# Designing a Minibinder for Ribosomal Protein uL2

Let us begin with a phenylalanine. Its ring lies on a strand of our target, in a patch of nonpolar surface bordered by arginines and a lysine. The target is a large ribosomal subunit protein uL2 C-terminal domain-containing protein from leotiomyceta.

Here is the target sequence: MNPGFPFLNRLDHQRQRRRPPTSLVNMGRVIRNQRKGRGSIFTANTRLNKAPAQFRNLDYAERHGYIRGIVKDIIHDPGRGAPLAKVVFRDPYRFKLQTETFIANEGMYTGQFIYAGKHAALTVGNVLPVGSIPEGTVISNVEEKIGDRGALGRTSGNYVTVIGHNPDEGKTRIKLPSGSKKVVLSSVRGMIGIVAGGGRTDKPLMKASRAKHKFAVKRNSWPKTRGVAMNPVDHPHGGGNHQHIGKASTISRYAVQGQKAGLIAARRTGLLRGTQKVKD

And here is our starting design, a minibinder of 72 residues: GEDLERAEELLREIRENPTDEVIERVIGGIRAIGDELFQMMLANALETEDRDDFIDDLILILEVLIYDLRNQ

Predicted structure:
Amino acid sequence: MNPGFPFLNRLDHQRQRRRPPTSLVNMGRVIRNQRKGRGSIFTANTRLNKAPAQFRNLDYAERHGYIRGIVKDIIHDPGRGAPLAKVVFRDPYRFKLQTETFIANEGMYTGQFIYAGKHAALTVGNVLPVGSIPEGTVISNVEEKIGDRGALGRTSGNYVTVIGHNPDEGKTRIKLPSGSKKVVLSSVRGMIGIVAGGGRTDKPLMKASRAKHKFAVKRNSWPKTRGVAMNPVDHPHGGGNHQHIGKASTISRYAVQGQKAGLIAARRTGLLRGTQKVKD
Amino acid sequence: GEDLERAEELLREIRENPTDEVIERVIGGIRAIGDELFQMMLANALETEDRDDFIDDLILILEVLIYDLRNQ
Repeated sequence: MNPGFPFLNRLDHQRQRRRPPTSLVNMGRVIRNQRKGRGSIFTANTRLNKAPAQFRNLDYAERHGYIRGIVKDIIHDPGRGAPLAKVVFRDPYRFKLQTETFIANEGMYTGQFIYAGKHAALTVGNVLPVGSIPEGTVISNVEEKIGDRGALGRTSGNYVTVIGHNPDEGKTRIKLPSGSKKVVLSSVRGMIGIVAGGGRTDKPLMKASRAKHKFAVKRNSWPKTRGVAMNPVDHPHGGGNHQHIGKASTISRYAVQGQKAGLIAARRTGLLRGTQKVKD
Repeated sequence: GEDLERAEELLREIRENPTDEVIERVIGGIRAIGDELFQMMLANALETEDRDDFIDDLILILEVLIYDLRNQ
């Protein structure tokens, strides 16, 4: 078989039986939600951020004892609802002060001593391995992986609850702010208490100018245009003389990019088994 | 200034030989030099029951005080 023979190409040509590339007329544009995944103008605005909010690097002092710090200042970080705490520690090896920026928990104050490590007391603002923290205790800024310096329960008013320990496996079960439960290694760290600044969202913004200012320090995600108000090339729900979806609101999980809008892979619409109380 | 030199001398003294007399001079120095923030730090340190931990708390307060005095 000579690979250059065109008769296979004739079969492929007949199978294609496609109109010229202009038959791509009516293919939509990449919808805005897909464009948000690419970054570009949708990346976060970090230029005004004060500092990364994170625990100290996990070191010998924290693994085997504790280290003392002092809250020097509580500051606002643009784009964050929770205040930050500047905590000053002594570097045990370099005869210098070392300042860390923590997410402040409710009840923290300037001049407060903060203890970080395995043997730290269970006082608001102290940082401990979750395995050392009693069941039922509320914590914040919990690490997902050992030494990642905090990942879970970081937003204002939120907290993580210690549910239970499995000492034989070195694992601890925690309850996330969403209500979901997760198992982490007992050696991951968390800060005692609830993230400060709770209740911030109870107040409505009341006007577009406040919404504009809020999102200017975060990212380009405002204003939101409803898909039904768009043209057909811009969104699957767009078009028509009236603002309506024009088709079923559910869509297959196997739909292509740009067509996945609405209730993606919905098993049904509405509550599966009615309202249920949230439990551990 | 004079406050900085005094704080630095107090830090050297408590690091070298933390006698009860030196400790009282450090407490007095922090009261005299420090602003309201340092008075809160000192008040918290005074609740520390373990002597070695209390000395270390005073040393940390002095180190922060000296840093602030150098960066006025």

Binder helices 3 and 4 lie across that ring, the target's Phe113. Every structure and outcome here is computed from modelled interfaces, and none is measured. We compare each mutant with the best design so far, which we call the template.

## 1. Ile59Met

Ile59Met ranks higher and becomes the template. On helix 4, either side chain only grazes the target's Arg90, so the contacts do not explain the gain.

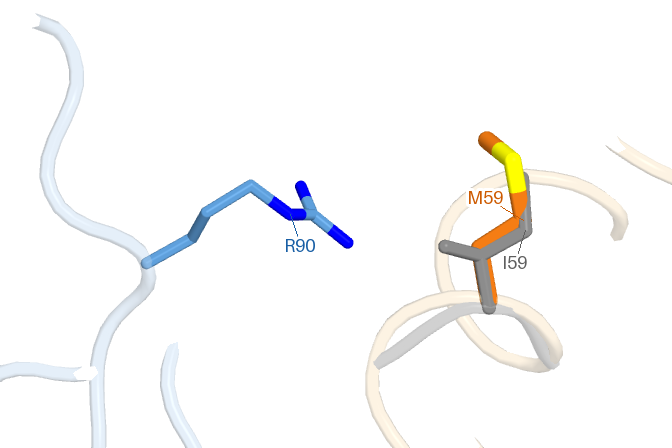
Ile59Met is shown with target Arg90, with the old side chain in gray, the new one in orange and the target in blue. Here and below, any dashes link polar atoms that lie close in one sampled model; the text counts only contacts that most of the models share.

## 2. Asn44Gln

With Asn44Gln, predicted binding is weaker. The asparagine, on helix 3, hydrogen bonds to the target's Tyr109 and Gly111 backbone while resting on Phe113. Glutamine cannot be placed reliably. Its extra methylene may push the amide out of register, and we keep asparagine.

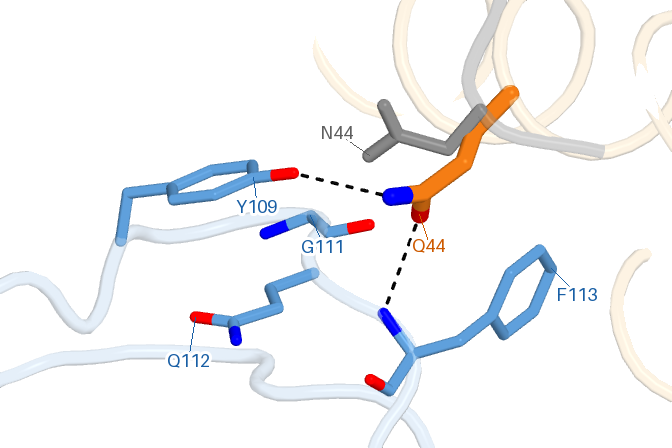
Asn44Gln is shown with target Tyr109, Gly111, Gln112 and Phe113.

## 3. Asp53Leu

Asp53Leu is expected to reduce affinity. This helix 4 aspartate forms a salt bridge with target Arg68 and a hydrogen bond with Tyr66. Leucine still touches the arginine but can make neither polar interaction, which probably accounts for the loss.

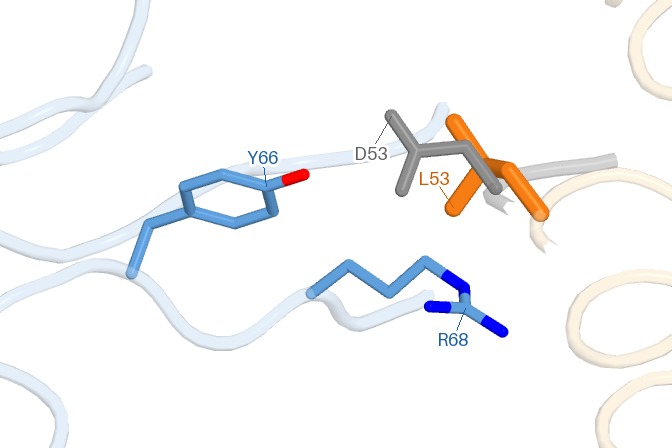
Asp53Leu appears beside target Tyr66 and Arg68.

## 4. Asp57Phe and Ile61Gly

Together, Asp57Phe and Ile61Gly rank lower. In the template, both helix 4 residues touch target Phe113, and the aspartate also pairs with Arg68. The placement of the new residues is uncertain. Glycine removes a packing side chain and tends to loosen helices, but we cannot separate its effect from that of the added ring.

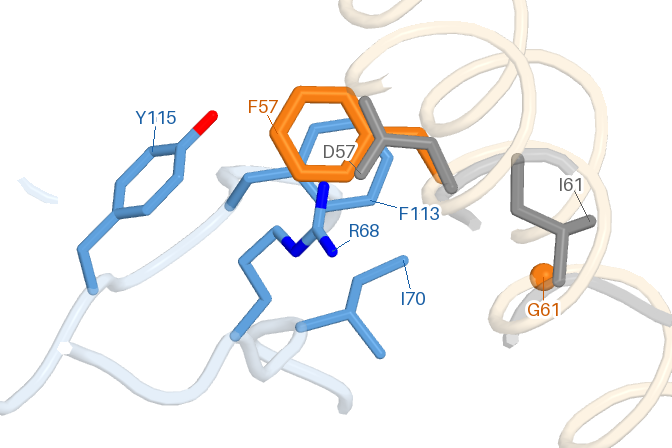
Asp57Phe and Ile61Gly are shown with target Arg68, Ile70, Phe113 and Tyr115.

## 5. Asn44His

Asn44His makes predicted binding far weaker. Histidine has no well-defined position in the model. Its rigid ring presumably cannot reproduce the small amide's hydrogen bonds to target Tyr109 and the Gly111 backbone.

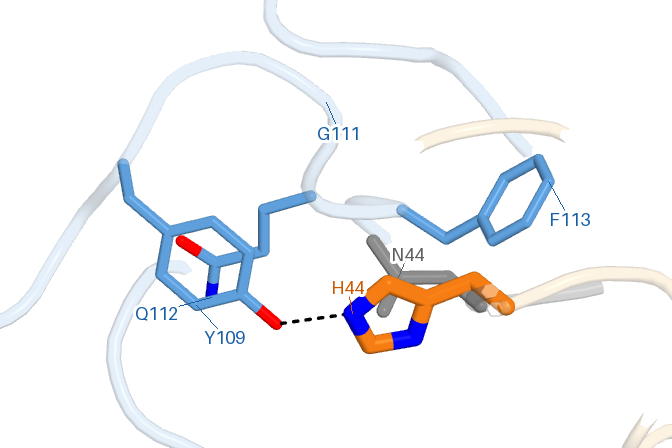
Asn44His appears among target Tyr109, Gly111, Gln112 and Phe113.

## 6. Asp53Trp and Leu60Met

The mutant combining Asp53Trp and Leu60Met ranks far lower. It gives up the carboxylate that engages target Tyr66 and Arg68, along with a helix 4 leucine nestled against target Arg68, Gly69, Ile70 and Arg90. Neither replacement is modelled with confidence, and either could be responsible.

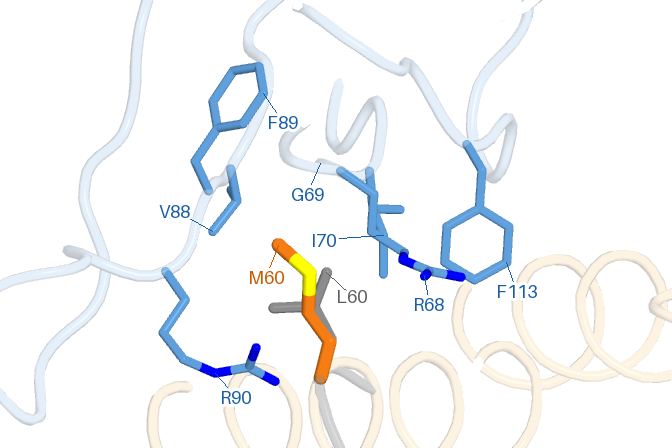
Leu60Met, with the mutant laid onto the template's pose, is shown with target residues including Arg68, Gly69, Ile70 and Arg90.

## 7. Met59Tyr

Met59Tyr is expected to reduce affinity, so methionine stays. It only brushes target Arg90, and where the tyrosine would sit is unclear. Again, the contacts offer little explanation at this position.

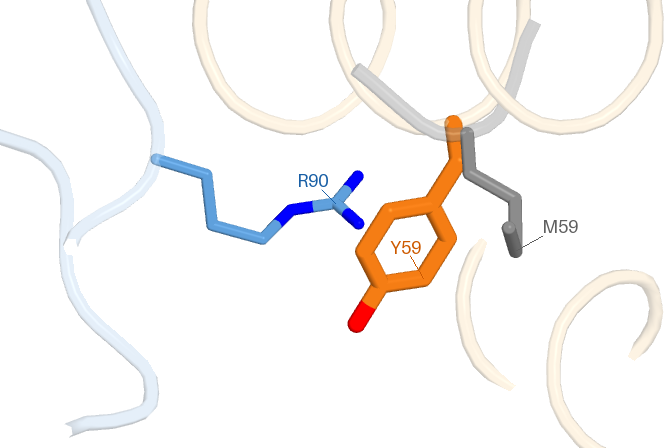
Met59Tyr appears beside target Arg90.

## 8. Leu37Lys and Asp53Glu

With Leu37Lys and Asp53Glu, predicted binding is stronger, and both mutations enter the template. On helix 3, the leucine lies against target Lys72 and Thr110. Lysine keeps the threonine contact and forms a salt bridge with target Asp73.

Meanwhile, glutamate preserves the bridge to target Arg68 and hydrogen bonds to Tyr115 in place of Tyr66, while binder Ile61 loses touch with target Phe113. The new charge pair is a plausible source of the gain, but neither mutation is tested alone.

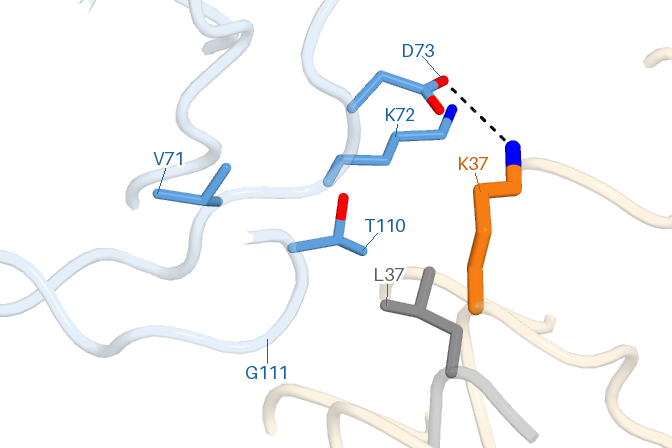
Leu37Lys is shown with target Val71, Lys72, Asp73, Thr110 and Gly111.

## 9. Asp57Met

Asp57Met is expected to enhance affinity greatly, and we carry it forward. The aspartate pairs with target Arg68, but it also holds a charge against Phe113. Methionine lays a flexible, nonpolar chain against both. Nearby, binder Ile61 regains the target's ring, and binder Leu60 trades contact with target Arg90 for Arg68.

Notice that binder Glu53 also loses its salt bridge to that arginine. We can infer that nonpolar packing around the phenylalanine is worth more here than the charge pairs given up.

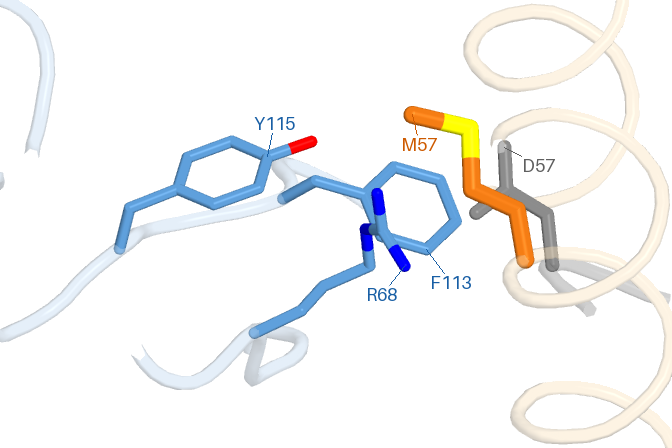
Asp57Met appears with target Arg68, Phe113 and Tyr115.

## 10. Glu63Val

Glu63Val ranks far lower. From helix 4, the glutamate lies along target Arg90 and Leu97 and forms a salt bridge with the arginine. Valine keeps the leucine contact and picks up target Phe95, but loses Arg90 entirely. The new nonpolar contact apparently cannot compensate.

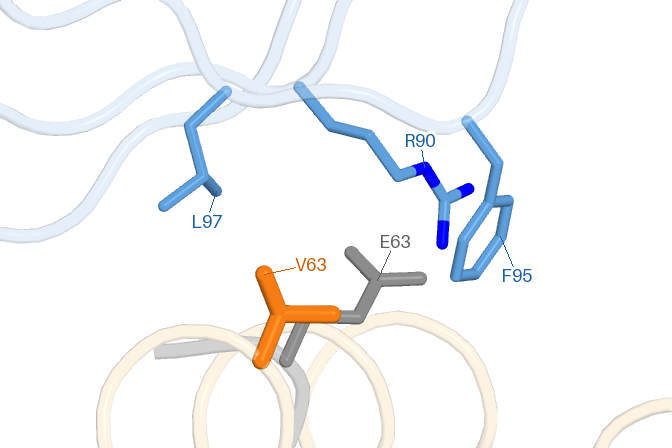
Glu63Val is shown with target Arg90, Phe95 and Leu97.

## 11. Asp68Trp

Predicted binding weakens with Asp68Trp. Near the end of helix 4, the aspartate pairs with target Lys72. Tryptophan finds no lasting partner, and binder Val64 also loses contact with that lysine. This edge seems to suit a complementary charge better than bulk.

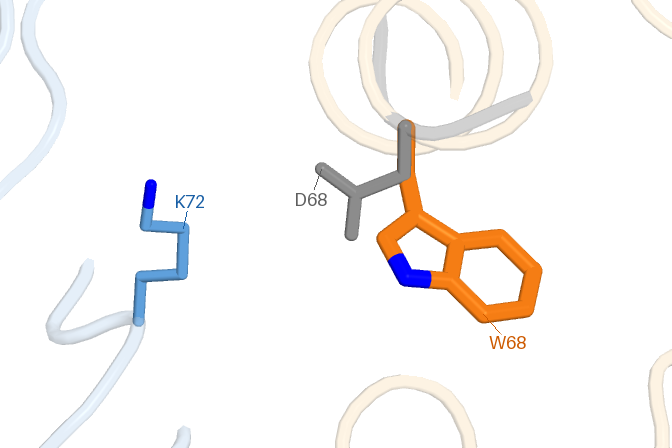
Asp68Trp appears beside target Lys72.

## 12. Val22Thr and Met40Arg

Val22Thr with Met40Arg leaves the ranking essentially unchanged, and we keep the template. Position 22, on helix 2, makes no consistent target contact in either form. On helix 3, arginine replaces methionine's packing against target Thr110 with a hydrogen bond to its backbone. That may be an even trade, though the two mutations could also offset each other.

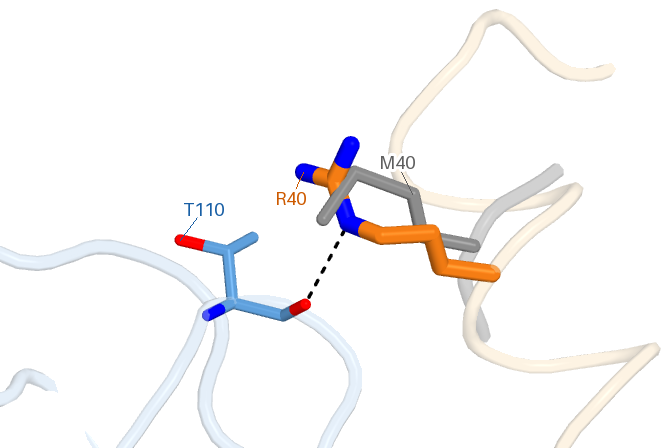
Met40Arg is shown with target Thr110.

## 13. Glu63Thr

Glu63Thr is expected to reduce affinity sharply. Threonine retains the contact with target Leu97 but, like valine, loses Arg90. Its hydroxyl appears to be no substitute for glutamate's reach and charge.

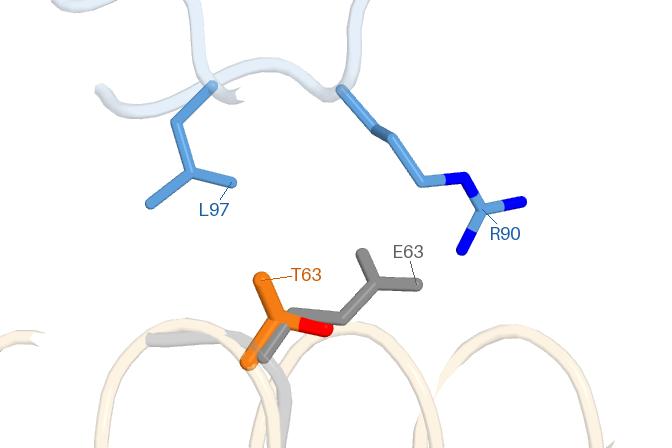
Glu63Thr appears with target Arg90 and Leu97.

## 14. Asp56Tyr

Asp56Tyr ranks lower. In the template, this helix 4 aspartate forms salt bridges with target Arg68 and Arg90. Tyrosine touches both and hydrogen bonds to Arg90, but carries no charge. Although binder Glu53 recovers its bridge to target Arg68, binder Ala45 and Ile61 come away from Phe113. The cost may lie in the missing charge, the disturbed packing or both.

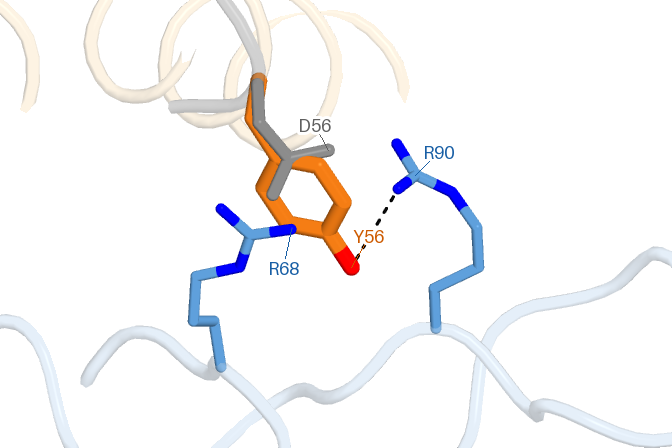
Asp56Tyr is shown with target Arg68 and Arg90.

## 15. Glu63Tyr

With Glu63Tyr, predicted binding is weaker. Tyrosine rests against target Arg90, Phe95 and Leu97 without forming glutamate's salt bridge. The penalty is smaller than for valine or threonine, which suggests that reaching the arginine helps and matching its charge helps further.

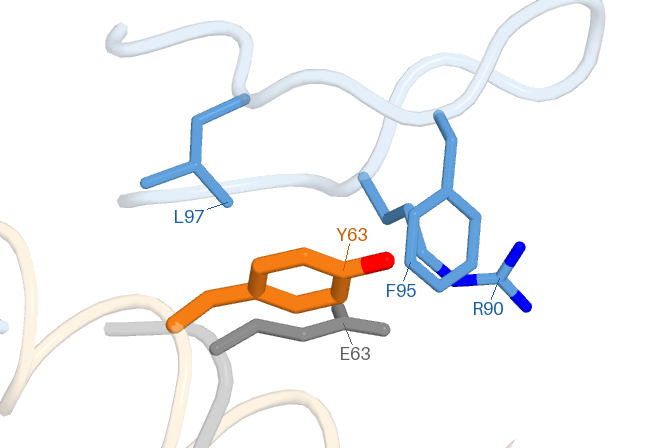
Glu63Tyr appears with target Arg90, Phe95 and Leu97.

## 16. Asn44Val and Leu60Tyr

Combining Asn44Val and Leu60Tyr makes predicted binding far weaker. Valine touches target Tyr109 and Gly111 but loses asparagine's hydrogen bond to the Gly111 backbone. Tyrosine keeps leucine's partners and adds others, including hydrogen bonds to the target backbone at Arg68, Val88 and Arg90.

Yet binder Ala45 loses target Phe113, and binder Met57 loses target Arg68. The larger ring may displace its neighbours, though we cannot separate that from the loss of the asparagine.

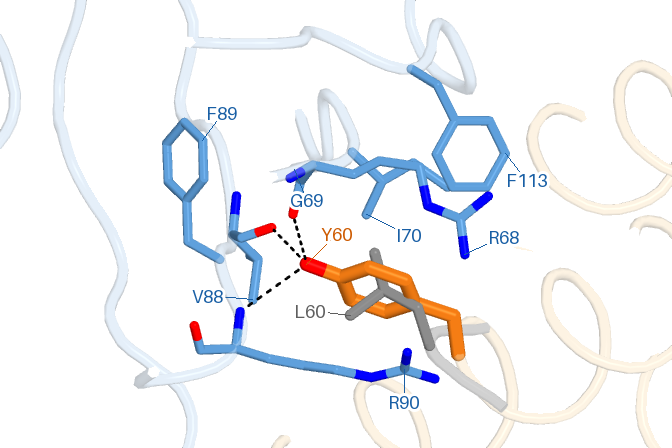
Leu60Tyr is shown with target residues including Arg68, Gly69, Ile70, Val88 and Arg90.

## What this target wants from a binder

The best design overall is mutant 9, which carries Leu37Lys, Asp53Glu, Asp57Met and Ile59Met. It ranks far higher than the start, and its interface is predicted with confidence.

Here is its sequence: GEDLERAEELLREIRENPTDEVIERVIGGIRAIGDEKFQMMLANALETEDRDEFIDMLMLILEVLIYDLRNQ

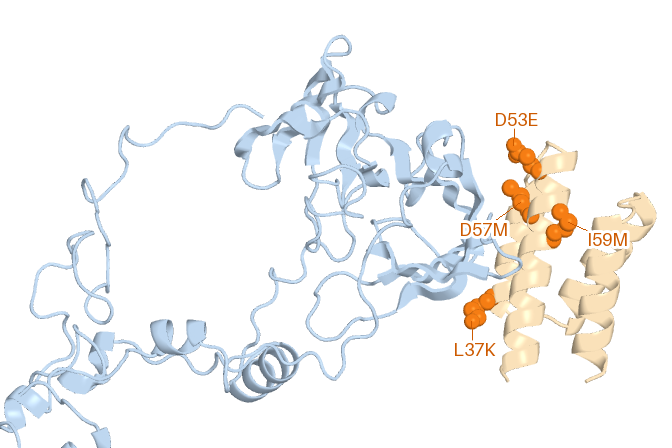
The whole final complex is shown with the target in pale blue, the binder in pale orange and the side chains that differ from the start as orange spheres.

So what should we take home? At the centre, the predictions favor nonpolar side chains. Binder Ala45, Met57 and Ile61 gather around target Phe113, with methionine at 57 giving the clearest gain from a single mutation. Binder Met41 and Leu60 cover target Ile70, and binder Val64 meets target Val88 and Lys72. Beside this patch, the predictions favor asparagine at binder position 44, whose short amide reaches the target's Gly111 backbone.

Around the rim, they favor complementary charges: binder Asp56 with target Arg68 and Arg90, binder Glu63 with target Arg90, and binder Asp68 with target Lys72. Binder Lys37 pairs with target Asp73, although its benefit is seen only alongside Glu53, which has no steady contact in the final model. Methionine is preferred at binder position 59 for reasons the contacts leave open.

Finally, the predictions argue against replacing binder Asn44, removing the rim's acids, or putting a short, uncharged side chain at position 63. Changes to binder Leu60 and Ile61 also call for caution, though that evidence comes only from double mutants.